The target was a calcium/calmodulin-dependent protein kinase II association-domain-containing protein from Actinomycetes, possibly a single domain of it.

Target sequence: MKTIHRTRAVQAILATAAAGTLLTGVAVAQSATGDPESAHHPRPTDEQEIRDLFEDWNDALATGDPEAVADLYAAHAVLEPTQSNVIRTDRDGIVDYFEHFLAQQPVGEINESYVELLGPDAAVDSGAYTFTLTDPETGTVADVAARYTFVYERDEATGDWMIVNHHSSAMPEG

Starting minibinder sequence: PDEDVVNRLLEAFLIKLKRMRREGELARMNEEDLLRTFIAKARKMFKHFGGGEVISEEQGKELFERFLDFYEEKLDRGEVN

Folding the sequences together gives this model.
Amino acid sequence: MKTIHRTRAVQAILATAAAGTLLTGVAVAQSATGDPESAHHPRPTDEQEIRDLFEDWNDALATGDPEAVADLYAAHAVLEPTQSNVIRTDRDGIVDYFEHFLAQQPVGEINESYVELLGPDAAVDSGAYTFTLTDPETGTVADVAARYTFVYERDEATGDWMIVNHHSSAMPEG
Amino acid sequence: PDEDVVNRLLEAFLIKLKRMRREGELARMNEEDLLRTFIAKARKMFKHFGGGEVISEEQGKELFERFLDFYEEKLDRGEVN
Repeated sequence: MKTIHRTRAVQAILATAAAGTLLTGVAVAQSATGDPESAHHPRPTDEQEIRDLFEDWNDALATGDPEAVADLYAAHAVLEPTQSNVIRTDRDGIVDYFEHFLAQQPVGEINESYVELLGPDAAVDSGAYTFTLTDPETGTVADVAARYTFVYERDEATGDWMIVNHHSSAMPEG
Repeated sequence: PDEDVVNRLLEAFLIKLKRMRREGELARMNEEDLLRTFIAKARKMFKHFGGGEVISEEQGKELFERFLDFYEEKLDRGEVN
């Protein structure tokens, strides 16, 4: 039973890469998936690809590894973080920030996202997110909202989208 | 295994699959490749959230079966493609 179940799930995962061609004809983006792009005015795939980069960042936070988070940042990236007065301008500074931030076991959620494509190799995602944080000393859980800007640049060597600037600021009006 | 860490792993790996699909990596993979990728992520997750616990190959396969169940449920609800 598990072998049959596991085989179906794996086929779905791997067949989705091939079925991307079939989805337009099968209506798998039909009512069930709601074809996310047609629920609003259709948006280019590149904008959705940029928006999804936050999920990679949030997944990296879930690892609890500040090096894994820093790997998403370009070597010349600047981080202006919510919980520190120190602007981070190199990998060591970015790692240092996340060494402390990850102690709160953060889980982030986008509340608003506005993507602008600046060219084939540059993009901006601006918006608001909420973090669920756990105080490492008391165990107290709290939601903290913030506004963000992620500036992405495609790395010439790898073709990967890298964070080149990240600003995160507390909500001024609570 | 710590259920909180397992749940974070399931969600994190789903996001990783989306990136792998976006980058075309899934088209070059078979089931064994996918399992190896998952076990690697599970081991990293438990290292950082599970108090340094080392995940065996057998434990990793069990966790992957849980991910496949998780993925199947999302497929059934139309939450993934």

All structures and changes in binding described here were computed, not measured.

## Trial 1: I15Y, R19N

Compared with the starting binder, which served as the first template, the mutations I15Y and R19N were predicted to reduce affinity. In the template's first helix, I15 had rested against target E55 and D59, and R19 had formed a salt bridge with target D56. The variant could not be placed reliably. A neutral asparagine cannot keep that bridge, and tyrosine may have been too bulky, but the two effects were not separated.

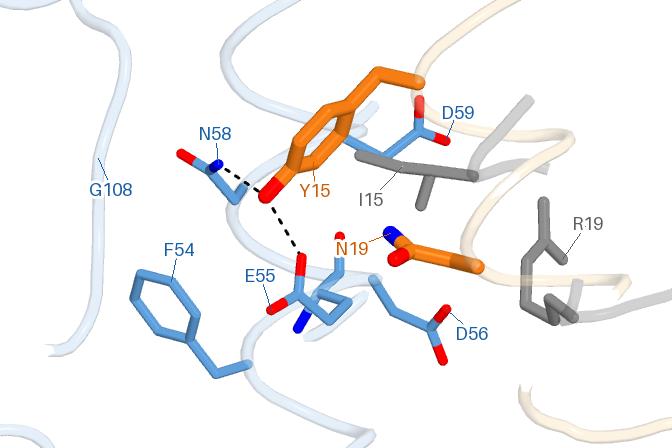
I15Y and R19N near target E55, D56 and D59, with old side chains gray, new ones orange and target residues blue. These views use one predicted model apiece and draw its polar contacts as dashes; the discussion ignores those that don't recur across predictions.

## Trial 2: R8T, E11L, I39V, E72A

Carrying R8T, E11L, I39V and E72A, the binder improved in predicted binding and became the template. In helix 1, T8 lay against target A62 and T63, replacing arginine's hydrogen bond to the A62 backbone. In helix 3, A72 kept the contact with target H5 but gave up glutamate's salt bridge to target R8. Positions 11 and 39 had no lasting contact before or after.

The binder also shifted, bringing its K16 and K41 into salt bridges with target E55, and its R22 into one with target E109. These pairings may have outweighed the losses.

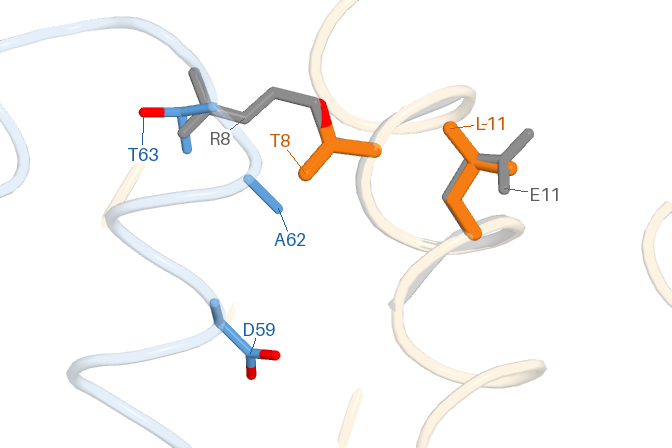
R8T and E11L near target D59, A62 and T63, with the old binder laid onto the new pose.

## Trial 3: K16F, E31Q, F49H, E65D

All told, the K16F, E31Q, F49H and E65D variant was predicted to bind much more weakly than the template. F16 lost lysine's salt bridge to target E55, and Q31 lost glutamate's to target R6, although D65 preserved its own bridge to R6. In helix 2, F49 had covered target D59, A60, T63 and A68, whereas H49 lay against G64 and hydrogen-bonded to the T63 backbone. The binder moved as well. Lost charge pairs and reduced nonpolar cover were both plausible costs.

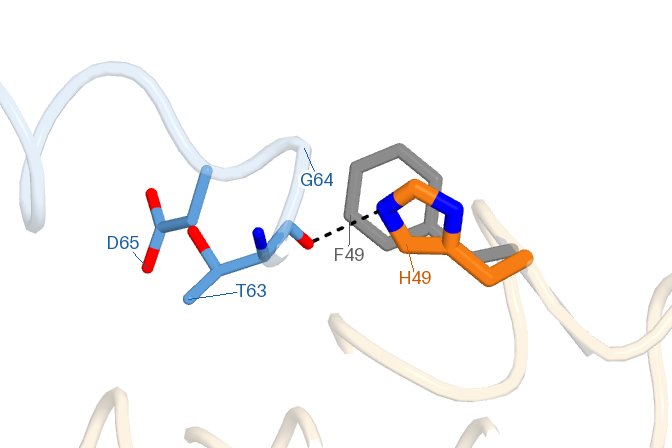
F49H near target T63, G64 and D65, with the old binder laid onto the new pose.

## Trial 4: T8R, D69A

Together, T8R and D69A disfavored binding in the prediction. R8 regained its hydrogen bond to the backbone of target A62 and still touched T63, while A69 lost aspartate's faint contact with target K2 and H5. As the binder repositioned, its R22 traded target E109 for D160, K16 lost its bridge to target E55, and R21 lost a hydrogen bond to target T16. The cost may have lain in that rearrangement.

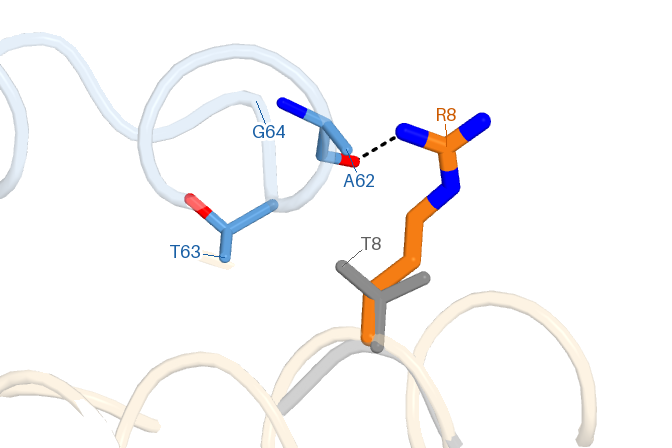
T8R near target A62, T63 and G64, with the old binder laid onto the new pose.

## Trial 5: K47A, N81Q

With K47A and N81Q, predicted affinity went up, and both mutations entered the template. Local contacts did not explain the gain: position 47 stayed clear of the target, and the terminal Q81 only grazed target A12 and T158, much as N81 had grazed A12 and T16.

The binder did settle differently, with L11 against target D59 and T63 and I15 against target A60. This nonpolar packing along helix 1 may have more than repaid the lost links from binder K16 to target E55 and from binder R21 to target T16.

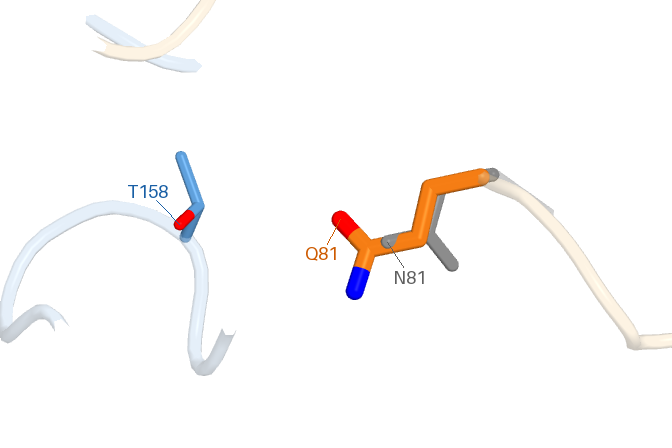
N81Q near target T158, with the old binder laid onto the new pose.

## Trial 6: M45F, Q59E

Relative to the new template, M45F and Q59E were predicted to lower affinity. M45 in helix 2 had leaned on target D65, whereas F45 met target D59. Binder position 59 made no sustained contact in either form. The pose changed, restoring the bridge from binder K16 to target E55 but undoing the packing that L11 and I15 had just gained. This suggested that the packing was worth more than the bridge.

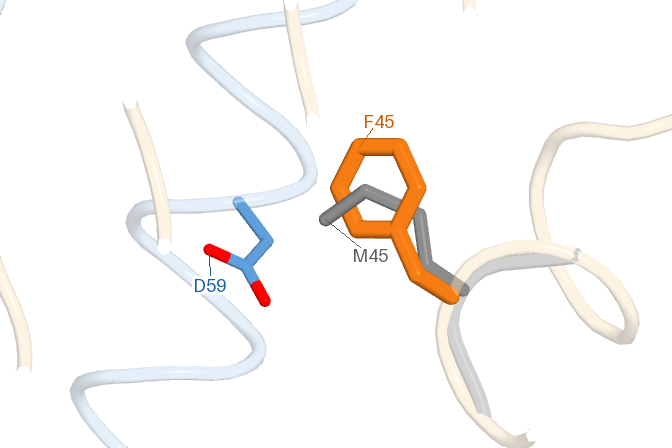
M45F near target D59, with the old binder laid onto the new pose.

## Trial 7: L17E, K18R, R19A, D69S

With L17E, K18R, R19A and D69S, the binder was severely impaired in predicted binding. E17 put a charge against target I13, where leucine had been a natural nonpolar partner. A19 lost arginine's salt bridge to target D71, and binder I15 also left D71. A new bridge from R18 to target D160 and the removal of R19's like charge near target R91 evidently did not compensate. S69 gave up only a marginal contact with target K2.

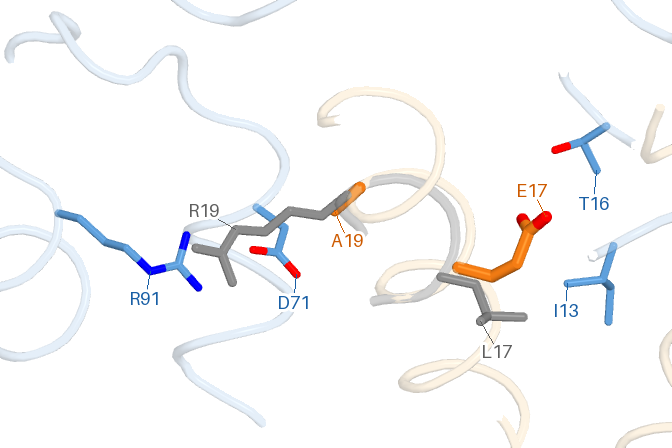
R19A and L17E near target I13, T16, D71 and R91.

## Trial 8: L11R, E31Q

The L11R and E31Q variant was expected to bind far more weakly than the template. R11 formed a salt bridge with target D59 but lost leucine's contact with T63. Q31 stayed on target V10 without glutamate's bridge to R6. Binder R22 also withdrew from target T158 and D160, with K18 taking over at D160. New charge pairs thus appeared to be poor substitutes for the existing contacts.

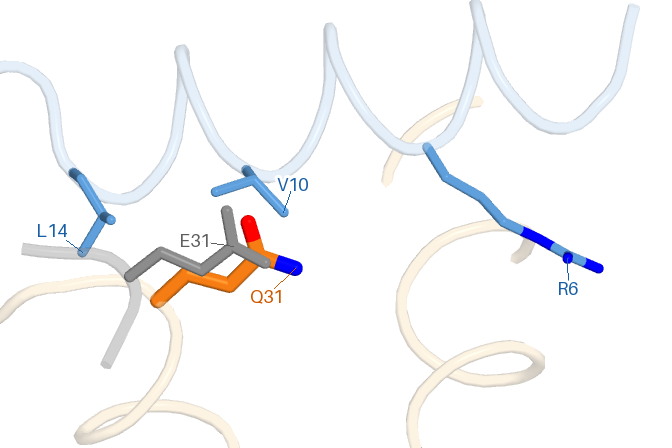
E31Q near target R6, V10 and L14.

## Trial 9: T8R, K44E

In combination, T8R and K44E strongly favored predicted binding, and the variant became the template. R8 lay against target T63 as threonine had, while E44 in helix 2 lost lysine's salt bridge to target E67 and found no other partner. These contacts did not account for the gain. T8R had been part of a weaker variant in trial 4, so K44E or the intervening template change may have mattered, but neither mutation was tested alone.

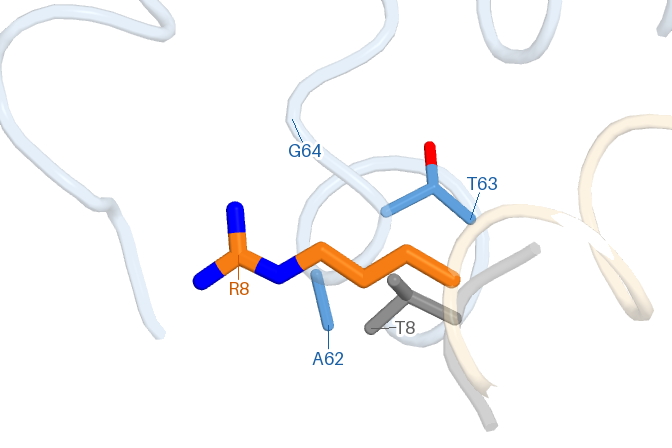
T8R near target A62, T63 and G64.

## Trial 10: L11M, A12L, L26W, F67H

Predicted affinity dropped sharply with L11M, A12L, L26W and F67H, and no dependable complex emerged. In the template, L11 and A12 both sat against target T63, the loop residue L26 lay on target I13, and F67 brushed I13. The larger side chains at 12 and 26 may have crowded these surfaces, though that could not be checked without a reliable structure.

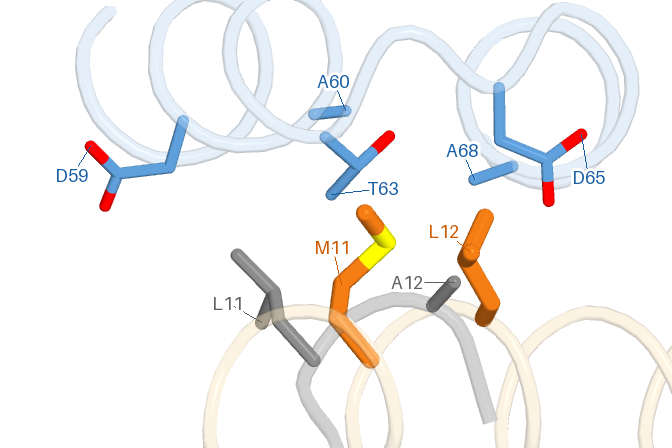
L11M and A12L near target D59, A60 and T63, with the variant laid onto the earlier design's pose.

## Trial 11: R8Q, K41H, L68G, Q81M

Against the template, R8Q, K41H, L68G and Q81M were predicted to reduce affinity greatly, leaving the binding mode uncertain. Binder L68 had packed against target R6, A9 and V10. Glycine removes that side chain and tends to destabilize helices, making it a likely contributor. K41H probably also weakened the salt bridge to target D65. Binder R8 had touched target T63, and Q81 had been peripheral.

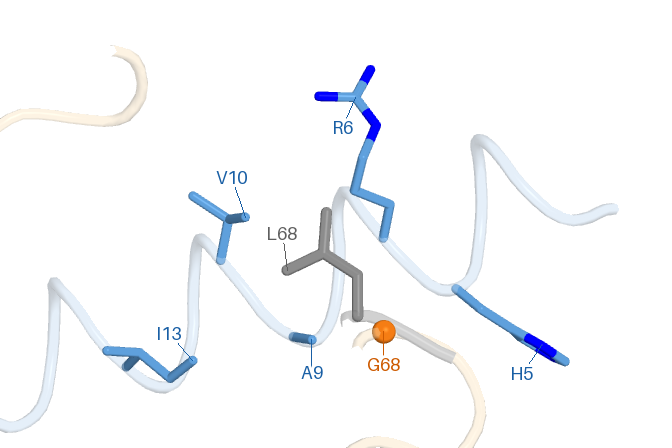
L68G near target H5, R6, A9, V10 and I13.

## Trial 12: L26K, L34Q

Bearing L26K and L34Q, the binder fared far worse in predicted binding and had no well-defined position on the target. Both leucines, one in the loop and one in helix 2, had pressed against target I13. Charged or polar side chains offer an isoleucine little hydrophobic cover, so this result pointed to the importance of the leucines around it.

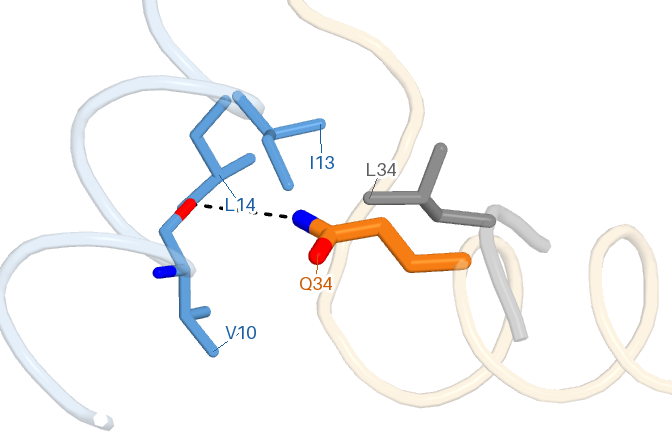
L34Q near target V10, I13 and L14.

## Trial 13: E31L, L75F

Overall, the E31L and L75F variant was predicted to bind about as well as the template, which was retained. L31 kept the contact with target V10 but lost the salt bridge to R6, which binder D69 picked up. F75 left target A12 and only skimmed V26. The bridge from position 31 therefore seemed replaceable, and its loss alone may not explain the declines in the E31Q variants.

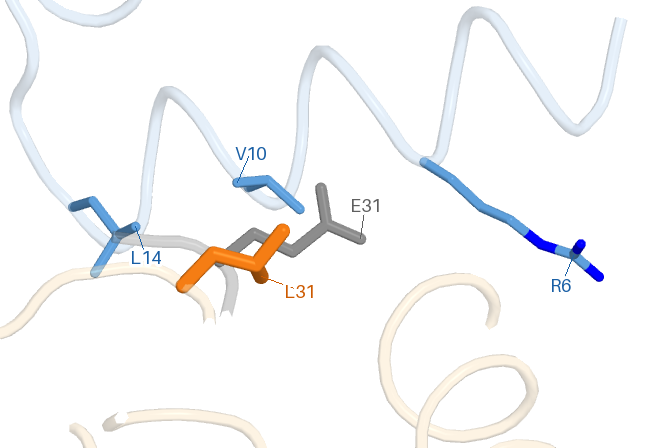
E31L near target R6, V10 and L14.

## Trial 14: R19K, L26E, F67Y, Q81Y

The set R19K, L26E, F67Y and Q81Y heavily disfavored predicted binding, and the modelled placement was unreliable. K19 kept the charge that had paired with target D71, while F67 and Q81 had made only glancing contacts. L26E put a carboxylate where leucine had covered target I13. Tryptophan, lysine and glutamate at 26 had now each accompanied a steep decline, suggesting a need for a moderately sized nonpolar residue, although other mutations were always present.

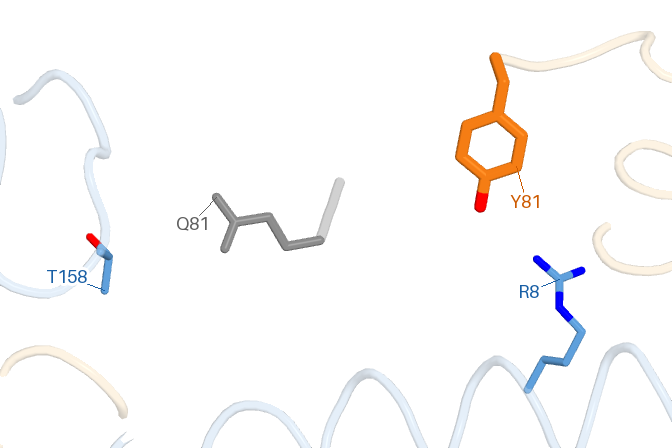
Q81Y near target R8 and T158, with the variant laid onto the earlier design's pose.

## Trial 15: I15V, R21A, R22Y, K41Q

For I15V, R21A, R22Y and K41Q, predicted affinity fell steeply. V15 touched target D71 and L72 but no longer A60 or A68, and A21 lost arginine's hydrogen bond to the backbone of target I13. Y22 packed against target A74, D155 and M162, but lacked arginine's salt bridge to D160 and hydrogen bond to the D71 backbone. Q41 lost the bridge to target D65. New backbone hydrogen bonds from binder K18 and R19 apparently fell short of replacing these links.

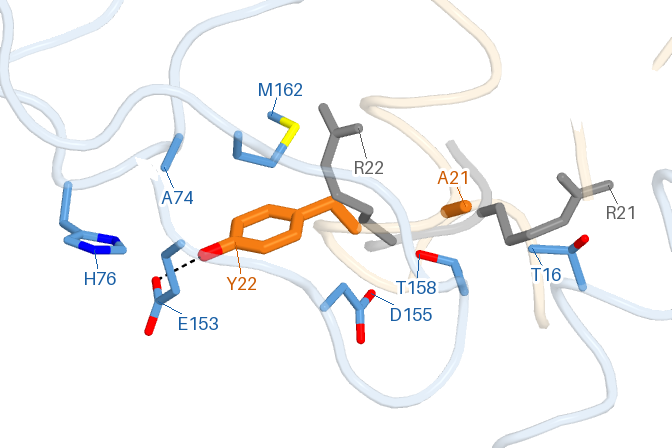
R22Y and R21A near target T16, A74, D155, T158 and M162.

## The best design

The trial 9 variant was best overall, with a confidently modelled interface and much stronger predicted binding than the start. It carried E11L, I39V, K44E, K47A, E72A and N81Q, with position 8 restored to arginine.

Final sequence: PDEDVVNRLLLAFLIKLKRMRREGELARMNEEDLLRTFVAKAREMFAHFGGGEVISEEQGKELFERFLDFYAEKLDRGEVQ

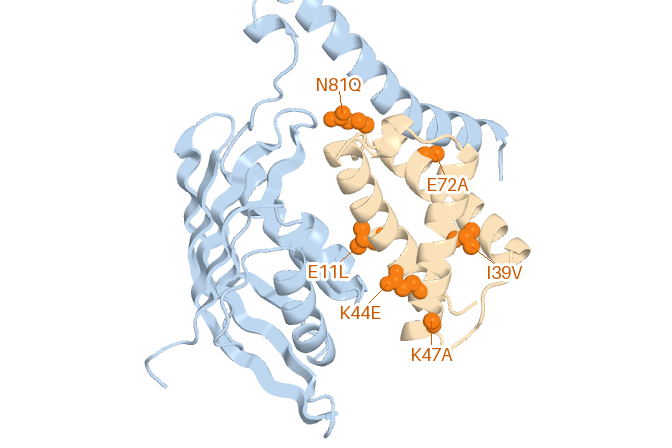
The whole final complex, with the target pale blue, the binder pale orange and side chains that differ from the start as orange spheres.

## What the target wants

The predictions favored nonpolar cover on two target surfaces. Binder L17, L26, L34, L68 and Y71 enclosed the helix face bearing target A9, V10 and I13. Binder L11, the small A12 and I15 fitted against target D59, A60, T63 and A68.

Around this packing, the favored design paired binder R19, R22 and K41 with target D71, D160 and D65, respectively, and used R21 to reach the backbone of target I13. Acidic binder residues met the target's arginines: E31 and E65 at R6, and D76 at R8.

The predictions argued against polar or charged residues facing target I13, glycine at binder position 68, extra bulk at 12 or 26, and removing the basic side chains at 19, 21, 22 and 41. Added salt bridges did not rescue variants that lost packing. Because every trial combined mutations, these preferences remain inferences about individual positions.